The target is a four helix bundle protein from Candidatus Uhrbacteria, possibly a single domain of it.

Target sequence: MFDFEKLVAYQKAKEVNQKIQKILIDKKINAFLRDQLYRASVSMVINIAEGTGKLSKQDRKNFYVISRGSVFECASLLELICDENIITNKELVNLKSNLEEVSRLLSGLINSFTK

Starting binder sequence: SMSESEKKRAKHEEALEELVEVYKAVMEGESTESIKETLNEMAAKYNDSMSEVLIELFEEMIKNVRKRQ

Predicted structure:
Amino acid sequence: MFDFEKLVAYQKAKEVNQKIQKILIDKKINAFLRDQLYRASVSMVINIAEGTGKLSKQDRKNFYVISRGSVFECASLLELICDENIITNKELVNLKSNLEEVSRLLSGLINSFTK
Amino acid sequence: SMSESEKKRAKHEEALEELVEVYKAVMEGESTESIKETLNEMAAKYNDSMSEVLIELFEEMIKNVRKRQ
Repeated sequence: MFDFEKLVAYQKAKEVNQKIQKILIDKKINAFLRDQLYRASVSMVINIAEGTGKLSKQDRKNFYVISRGSVFECASLLELICDENIITNKELVNLKSNLEEVSRLLSGLINSFTK
Repeated sequence: SMSESEKKRAKHEEALEELVEVYKAVMEGESTESIKETLNEMAAKYNDSMSEVLIELFEEMIKNVRKRQ
């Protein structure tokens, strides 16, 4: 078992990514929004995994910062998709709640780097 | 020159772009067999924890595509 598999942030990010991937498959979304959301959602997950690597603390922190940026991008793209009536407002609120949890966990990881 | 983190980020960005291109091809109707060939090429190219995550995310994509069928 890799170290990143034990992180709650990674587990929650994977769960959100799975929900996003289902939307991307099940809903008809214009190609640009679809592809941008896929990219952001995958980036969110893989940057957490990279942040657990054998690197300096600053380098590890930088990966978590990038992941958090991807979380914000996912939320923004989901709002645009909701504006097009592709997902409901209830679905948007639920997804944003999950993304906010990932963001808080990432902020905790980022702030834990004191040396 | 570049830190190990910067080098790893560059390979990471390349891998992400490759995965996005595979995803686009899948959404345009590319066969699941040619996708498996692409996965094998990506796995051979990236040989670390990145490869493990990429394989997992790629298999999630394949699973979701098959549910559409």

Every structure and outcome here comes from computer prediction, and none from experiment.

## Mutant 1

Q: Binder S5 rests against target D59, and binder E52 against target F2. What does S5K+E52D do?

A: It is predicted to bind more weakly than the starting design. The mutant cannot be placed reliably on the target, so no contact explains the decline.

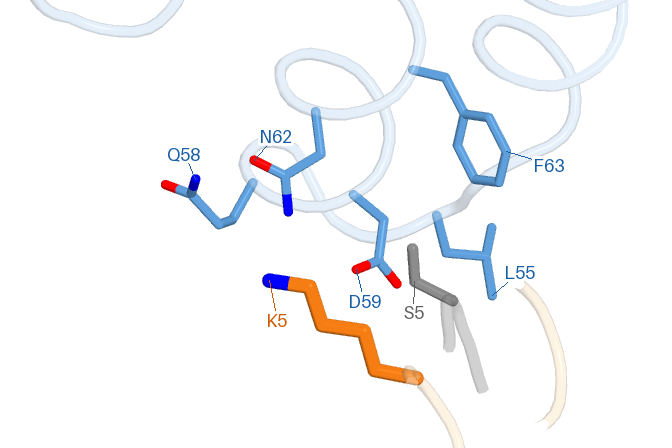
S5K near target D59, N62 and F63, with the old side chain gray, the new one orange and target residues blue. Only one of the repeated predictions is pictured each time, with dashes for its possible hydrogen bonds; the text goes by what most predictions agree on, which may be fewer bonds.

## Mutant 2

Q: Binder E17 only grazes target R39, and binder E28 grazes target R34. How does E17S+E28T fare?

A: The predicted effect is strongly negative, and the binding arrangement is uncertain. Both substitutions remove an acid near a target arginine, so lost attraction may be responsible.

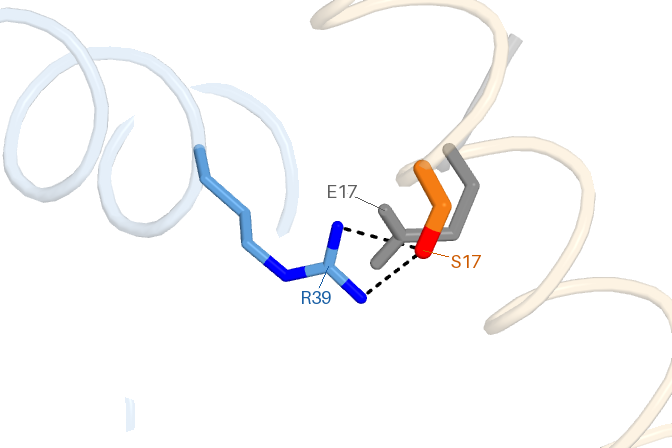
E17S beside target R39.

## Mutant 3

Q: Binder M50 lies against target E50, while binder E28 brushes target R34. What follows from E28I+M50R?

A: The pair is predicted to be deleterious. Arginine could in principle pair with target E50, but there is no dependable model of the complex to show it.

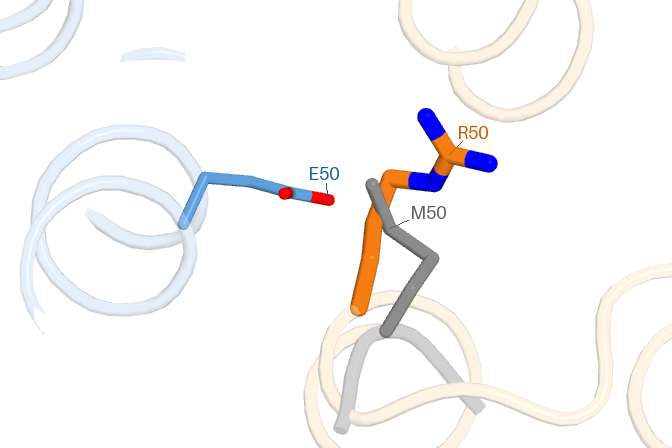
M50R beside target E50.

## Mutant 4

Q: Binder K24 touches target D35, and binder L57 packs against target V45. What about K24Q+L57G?

A: Predicted binding weakens, again without a trustworthy structure. Glycine removes a hydrophobic side chain and tends to destabilize helices, though the lost lysine charge could matter too.

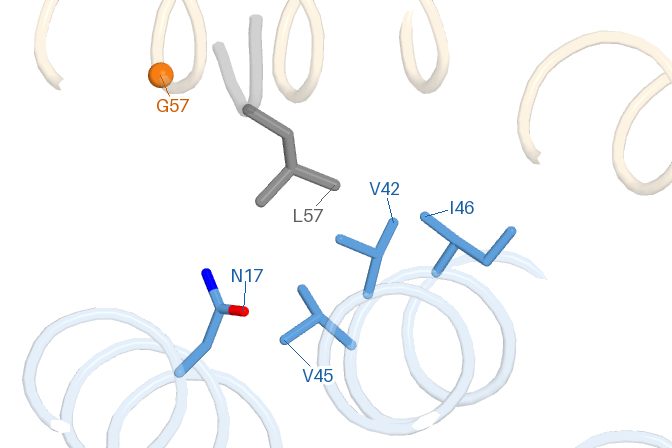
L57G near target N17, V42, V45 and I46.

## Mutant 5

Q: Binder H12 contacts target I46 and hydrogen-bonds to target N47; binder E17 just reaches target R39. What does H12N+E17D bring?

A: This mutant is predicted to bind more tightly and becomes the best design so far. Binder N12 sits against target E50, and binder D17 forms a salt bridge with target R39. The shorter acid may position its charge better, but the two substitutions share the credit.

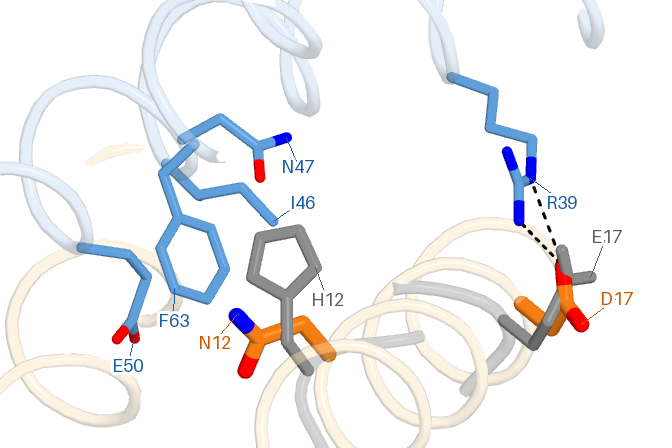
H12N+E17D with target R39, I46, N47 and E50.

## Mutant 6

Q: Binder A15 has no lasting target contact, and binder N64 touches target I25. What happens with A15M+N64M?

A: The predicted effect is positive, and both substitutions are kept. Binder M15 only skims target I46, whereas binder M64 spreads across target Q18, Q21, K22 and I25. A flexible nonpolar chain plausibly suits the carbon-rich parts of these residues. Contacts also shift elsewhere, including a new salt bridge from binder K24 to target D35, so the cause is not isolated.

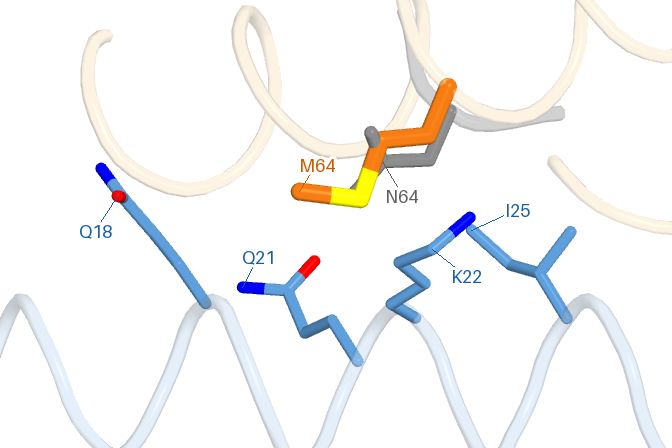
N64M among target Q18, Q21, K22 and I25.

## Mutant 7

Q: Binder N12 and the binder's loop residue N47 both hydrogen-bond to target E50. How does N12K+N47Y compare?

A: It is predicted to bind more weakly than the best design so far. Binder K12 makes a salt bridge with target E50, but binder Y47 finds no stable partner, and binder L16 leaves target V42. The new charge pair apparently fails to offset what is lost.

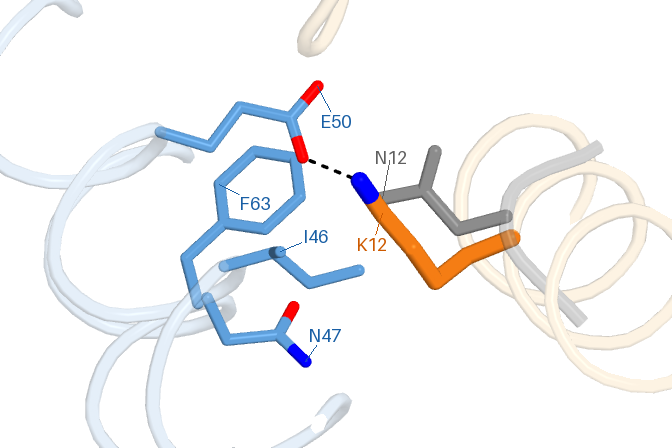
N12K near target I46, N47 and E50.

## Mutant 8

Q: Binder M50 covers target I46, A49 and E50. Binder R68 pairs with target D26 but lies near the similarly charged target K22. What does M50K+R68W do?

A: Binding is predicted to weaken. Binder K50 retains only target E50, and binder W68 has no consistent contact. Losing either the hydrophobic packing or the salt bridge could account for this.

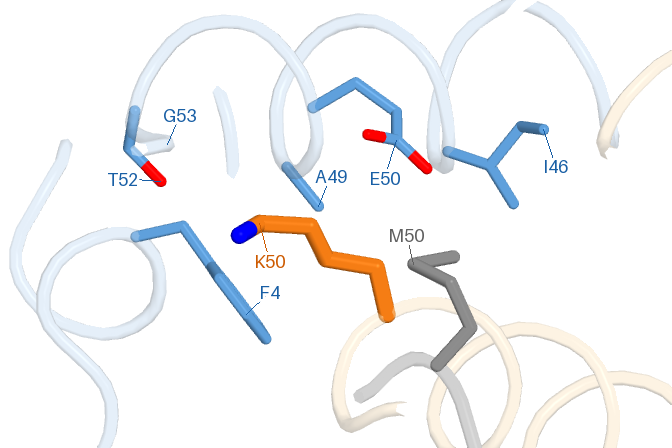
M50K near target I46, A49 and E50.

## Mutant 9

Q: Binder Y23 lies against target R34 and Y38. What is the effect of Y23F, which removes its hydroxyl?

A: It is predicted to be beneficial, giving a new best design so far. Binder F23 keeps both partners and adds target L24 and D35, while binder L19 regains target Y38. This single substitution earns the credit itself, probably because a wholly nonpolar ring settles more easily toward the target's leucine.

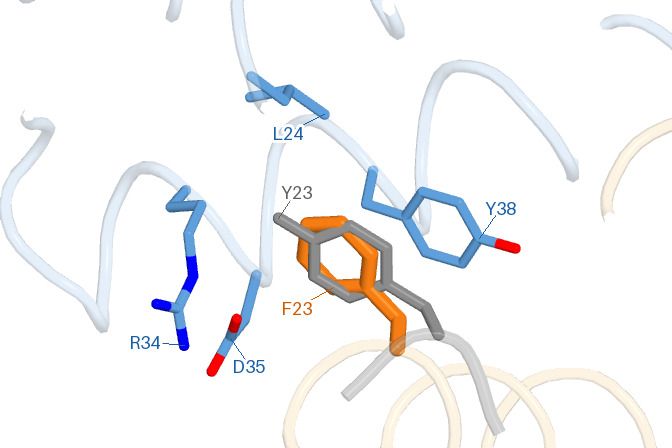
Y23F among target L24, R34, D35 and Y38.

## Mutant 10

Q: Binder L54, in the third helix, contacts target I46. What happens with L54P?

A: The predicted effect is neutral, and the leucine stays. Binder P54 still touches target I46, and binder M50, V53 and L57 gain contacts that may compensate. Proline usually disrupts helices, so this tolerance deserves caution.

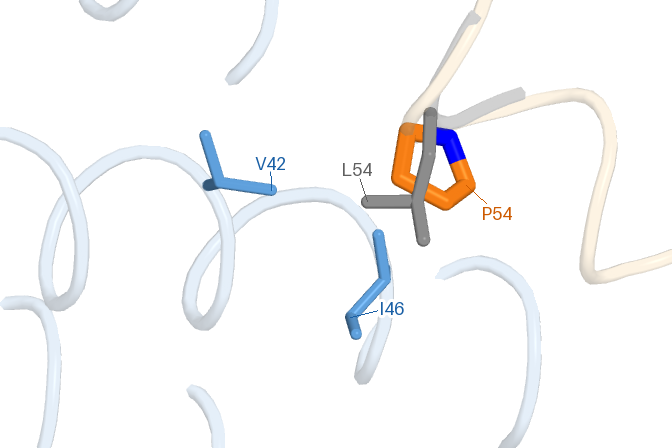
L54P near target V42 and I46.

## Mutant 11

Q: Binder M61 reaches target Q21, I25 and Y38, while binder R66 makes no regular target contact. What comes of M61L+R66K?

A: Predicted binding is essentially unchanged, and neither substitution is kept. Binder L61 holds only target I25, and binder K66 stays unengaged. Methionine's extra reach seems dispensable here.

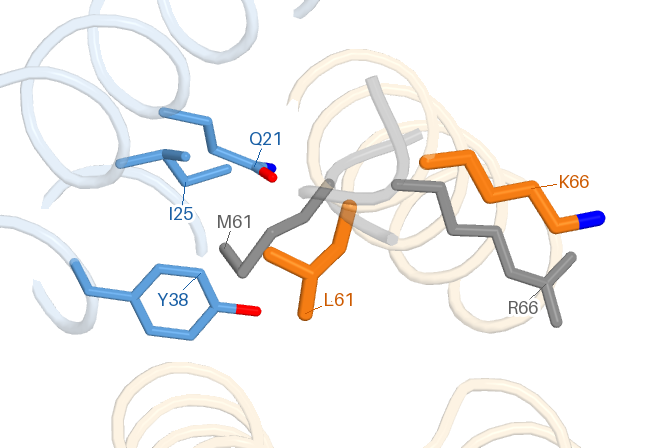
M61L+R66K with target Q21, I25 and Y38.

## Mutant 12

Q: Binder N12 touches target I46 and hydrogen-bonds to target E50; binder M64 spans target Q18, Q21, K22 and I25. How does N12F+M64D fare?

A: The predicted effect is negative. Binder F12 contacts target I46, N47 and E50 but cannot make the hydrogen bond, and binder D64 keeps only target I25. The short acid probably covers this patch poorly, although the ring may also be a poor fit.

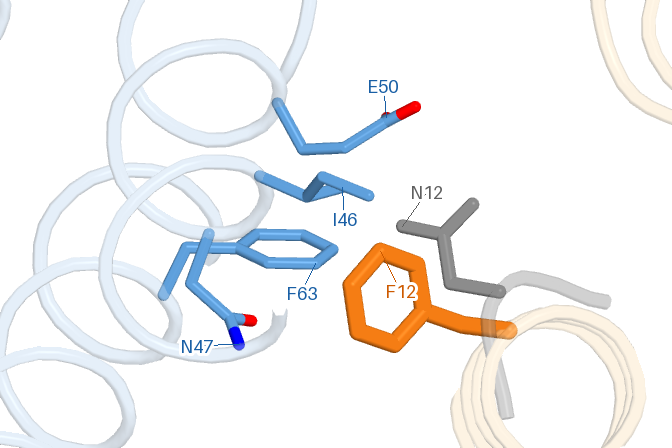
N12F near target I46, N47 and E50.

## Mutant 13

Q: Binder E13 has a salt bridge and a backbone hydrogen bond with target R39, which binder V20 also touches. What does E13K+V20M do?

A: It is predicted to bind much more weakly. Binder K13 hardly reaches target R39, and binder M20 shifts to target D35 and Y38. Reversing the charge beside the arginine is a likely cause, though the methionine may contribute.

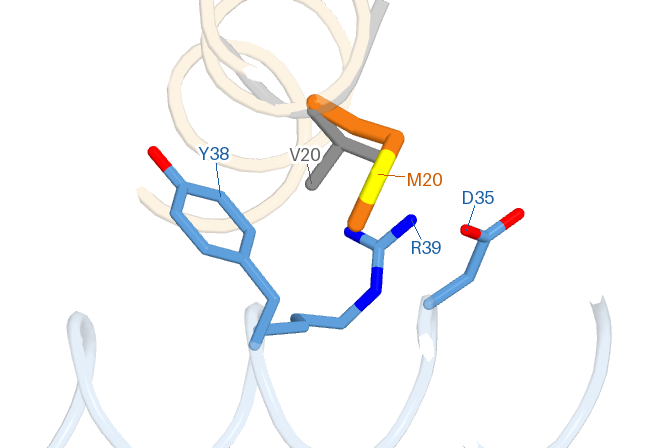
V20M near target D35, Y38 and R39.

## Mutant 14

Q: Binder S5 hydrogen-bonds to target D59, and binder E56 sits near another acid, target E5. What about S5E+E56G?

A: The pair is predicted to be neutral and is not carried forward. Binder E5 just brushes target N62, binder G56 has no lasting contact, and binder K8 switches its salt bridge from target E50 to D59. Relieved repulsion may balance the lost hydrogen bond.

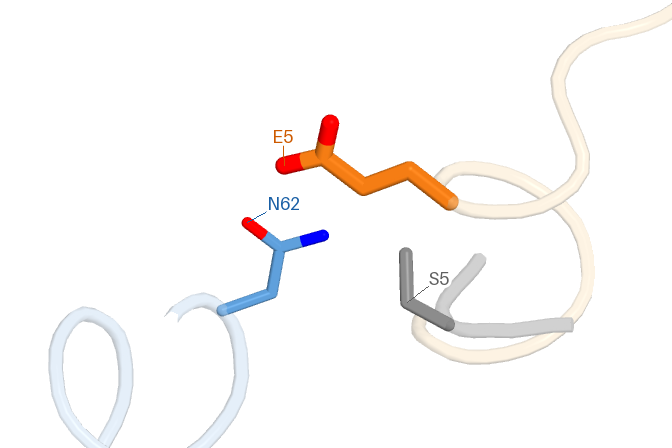
S5E near target N62, with the old binder overlaid on the new pose.

## Mutant 15

Q: Binder L16 packs against target R39, V42, S43 and I46, while binder E60 grazes target Q18. What follows from L16A+E60Q?

A: Tighter binding is predicted, making this the best design so far. Binder A16 touches only target R39, but binder Q60 now rests on target Q18. Binder N12 also hydrogen-bonds to target N47, and binder D48 and V53 gain target F2 and I46, respectively. Less bulk may let the helices seat better, or the neutral amide may suit its glutamine neighbor; the pair cannot separate these ideas.

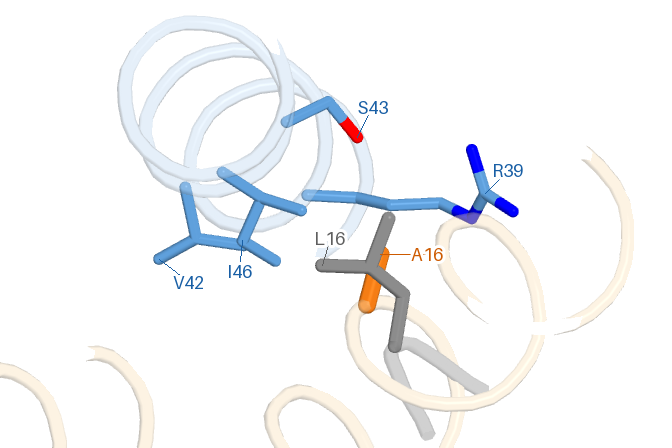
L16A near target R39, V42, S43 and I46.

## Mutant 16

Q: Binder M50 lies across target I46, A49 and E50, and binder V53 contacts target F4 and I46. How does M50Q+V53L compare?

A: It is predicted to be deleterious. Binder Q50 scarcely touches target E50, while binder L53 trades target F4 for Y10 and A49. Arginine, lysine and glutamine at binder position 50 all accompany declines, suggesting a need for nonpolar packing, though each comes with a second substitution.

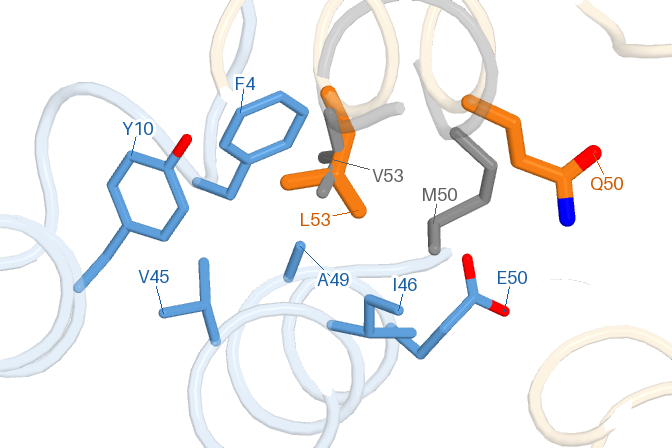
M50Q+V53L near target F4, Y10, I46, A49 and E50.

## Mutant 17

Q: Binder K8 rests on target L55 and F63, and binder L19 on target Y38 and V42. What does K8D+L19Y do?

A: The predicted effect is strongly negative. Binder D8 gains a salt bridge with target K54, but loses target L55 and sits near the acidic target E50. Binder Y19 exchanges target Y38 for I46. Charge repulsion and an oversized ring are both plausible causes.

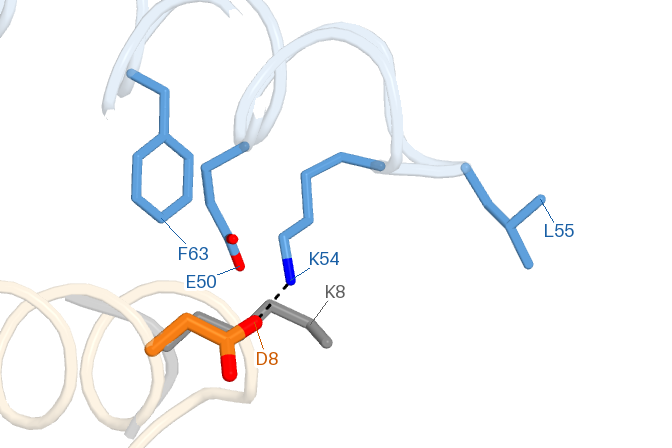
K8D among target E50, K54, L55 and F63.

## What this target wants

The best design overall is mutant 15, carrying H12N+A15M+L16A+E17D+Y23F+E60Q+N64M. It is predicted to bind far more tightly than the starting design, with a confidently modelled interface.

Final binder sequence: SMSESEKKRAKNEEMADELVEVFKAVMEGESTESIKETLNEMAAKYNDSMSEVLIELFEQMIKMVRKRQ

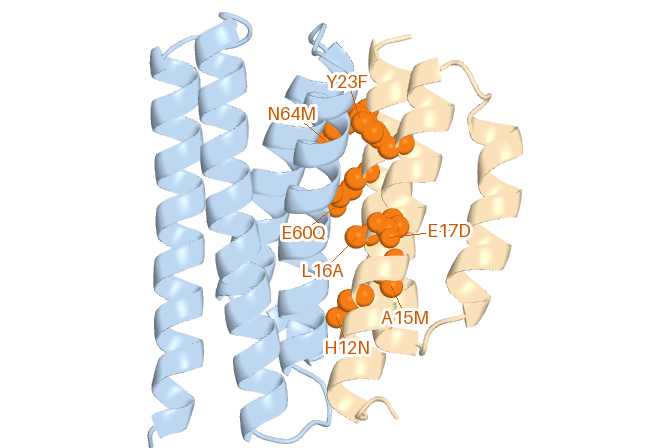
The final complex, with the target pale blue, the binder pale orange and the substituted side chains as orange spheres.

The predictions favor an interface carried by the binder's first and third helices. On the first, they favor acids at 13 and 17 for target R39, leucine at 19 for target Y38 and V42, and phenylalanine at 23 toward target L24. Small side chains suit this helix's middle, with asparagine at 12 bonding to target N47 and alanine at 16, while lysine at 8 covers target L55 and F63.

On the third helix, they favor nonpolar residues at binder positions 50, 53 and 57 against target F4, V42, V45, I46 and A49. Binder Q60 and M64 cover the patch from target Q18 to I25, and binder R68 pairs with target D26.

They disfavor mutants that reverse the charge at binder 8 or 13, remove the acids at 17 and 28, put polar residues at 50, or shorten 57 or 64. Only Y23F is an improvement isolated by a single substitution; the other preferences rest on paired changes and modelled contacts.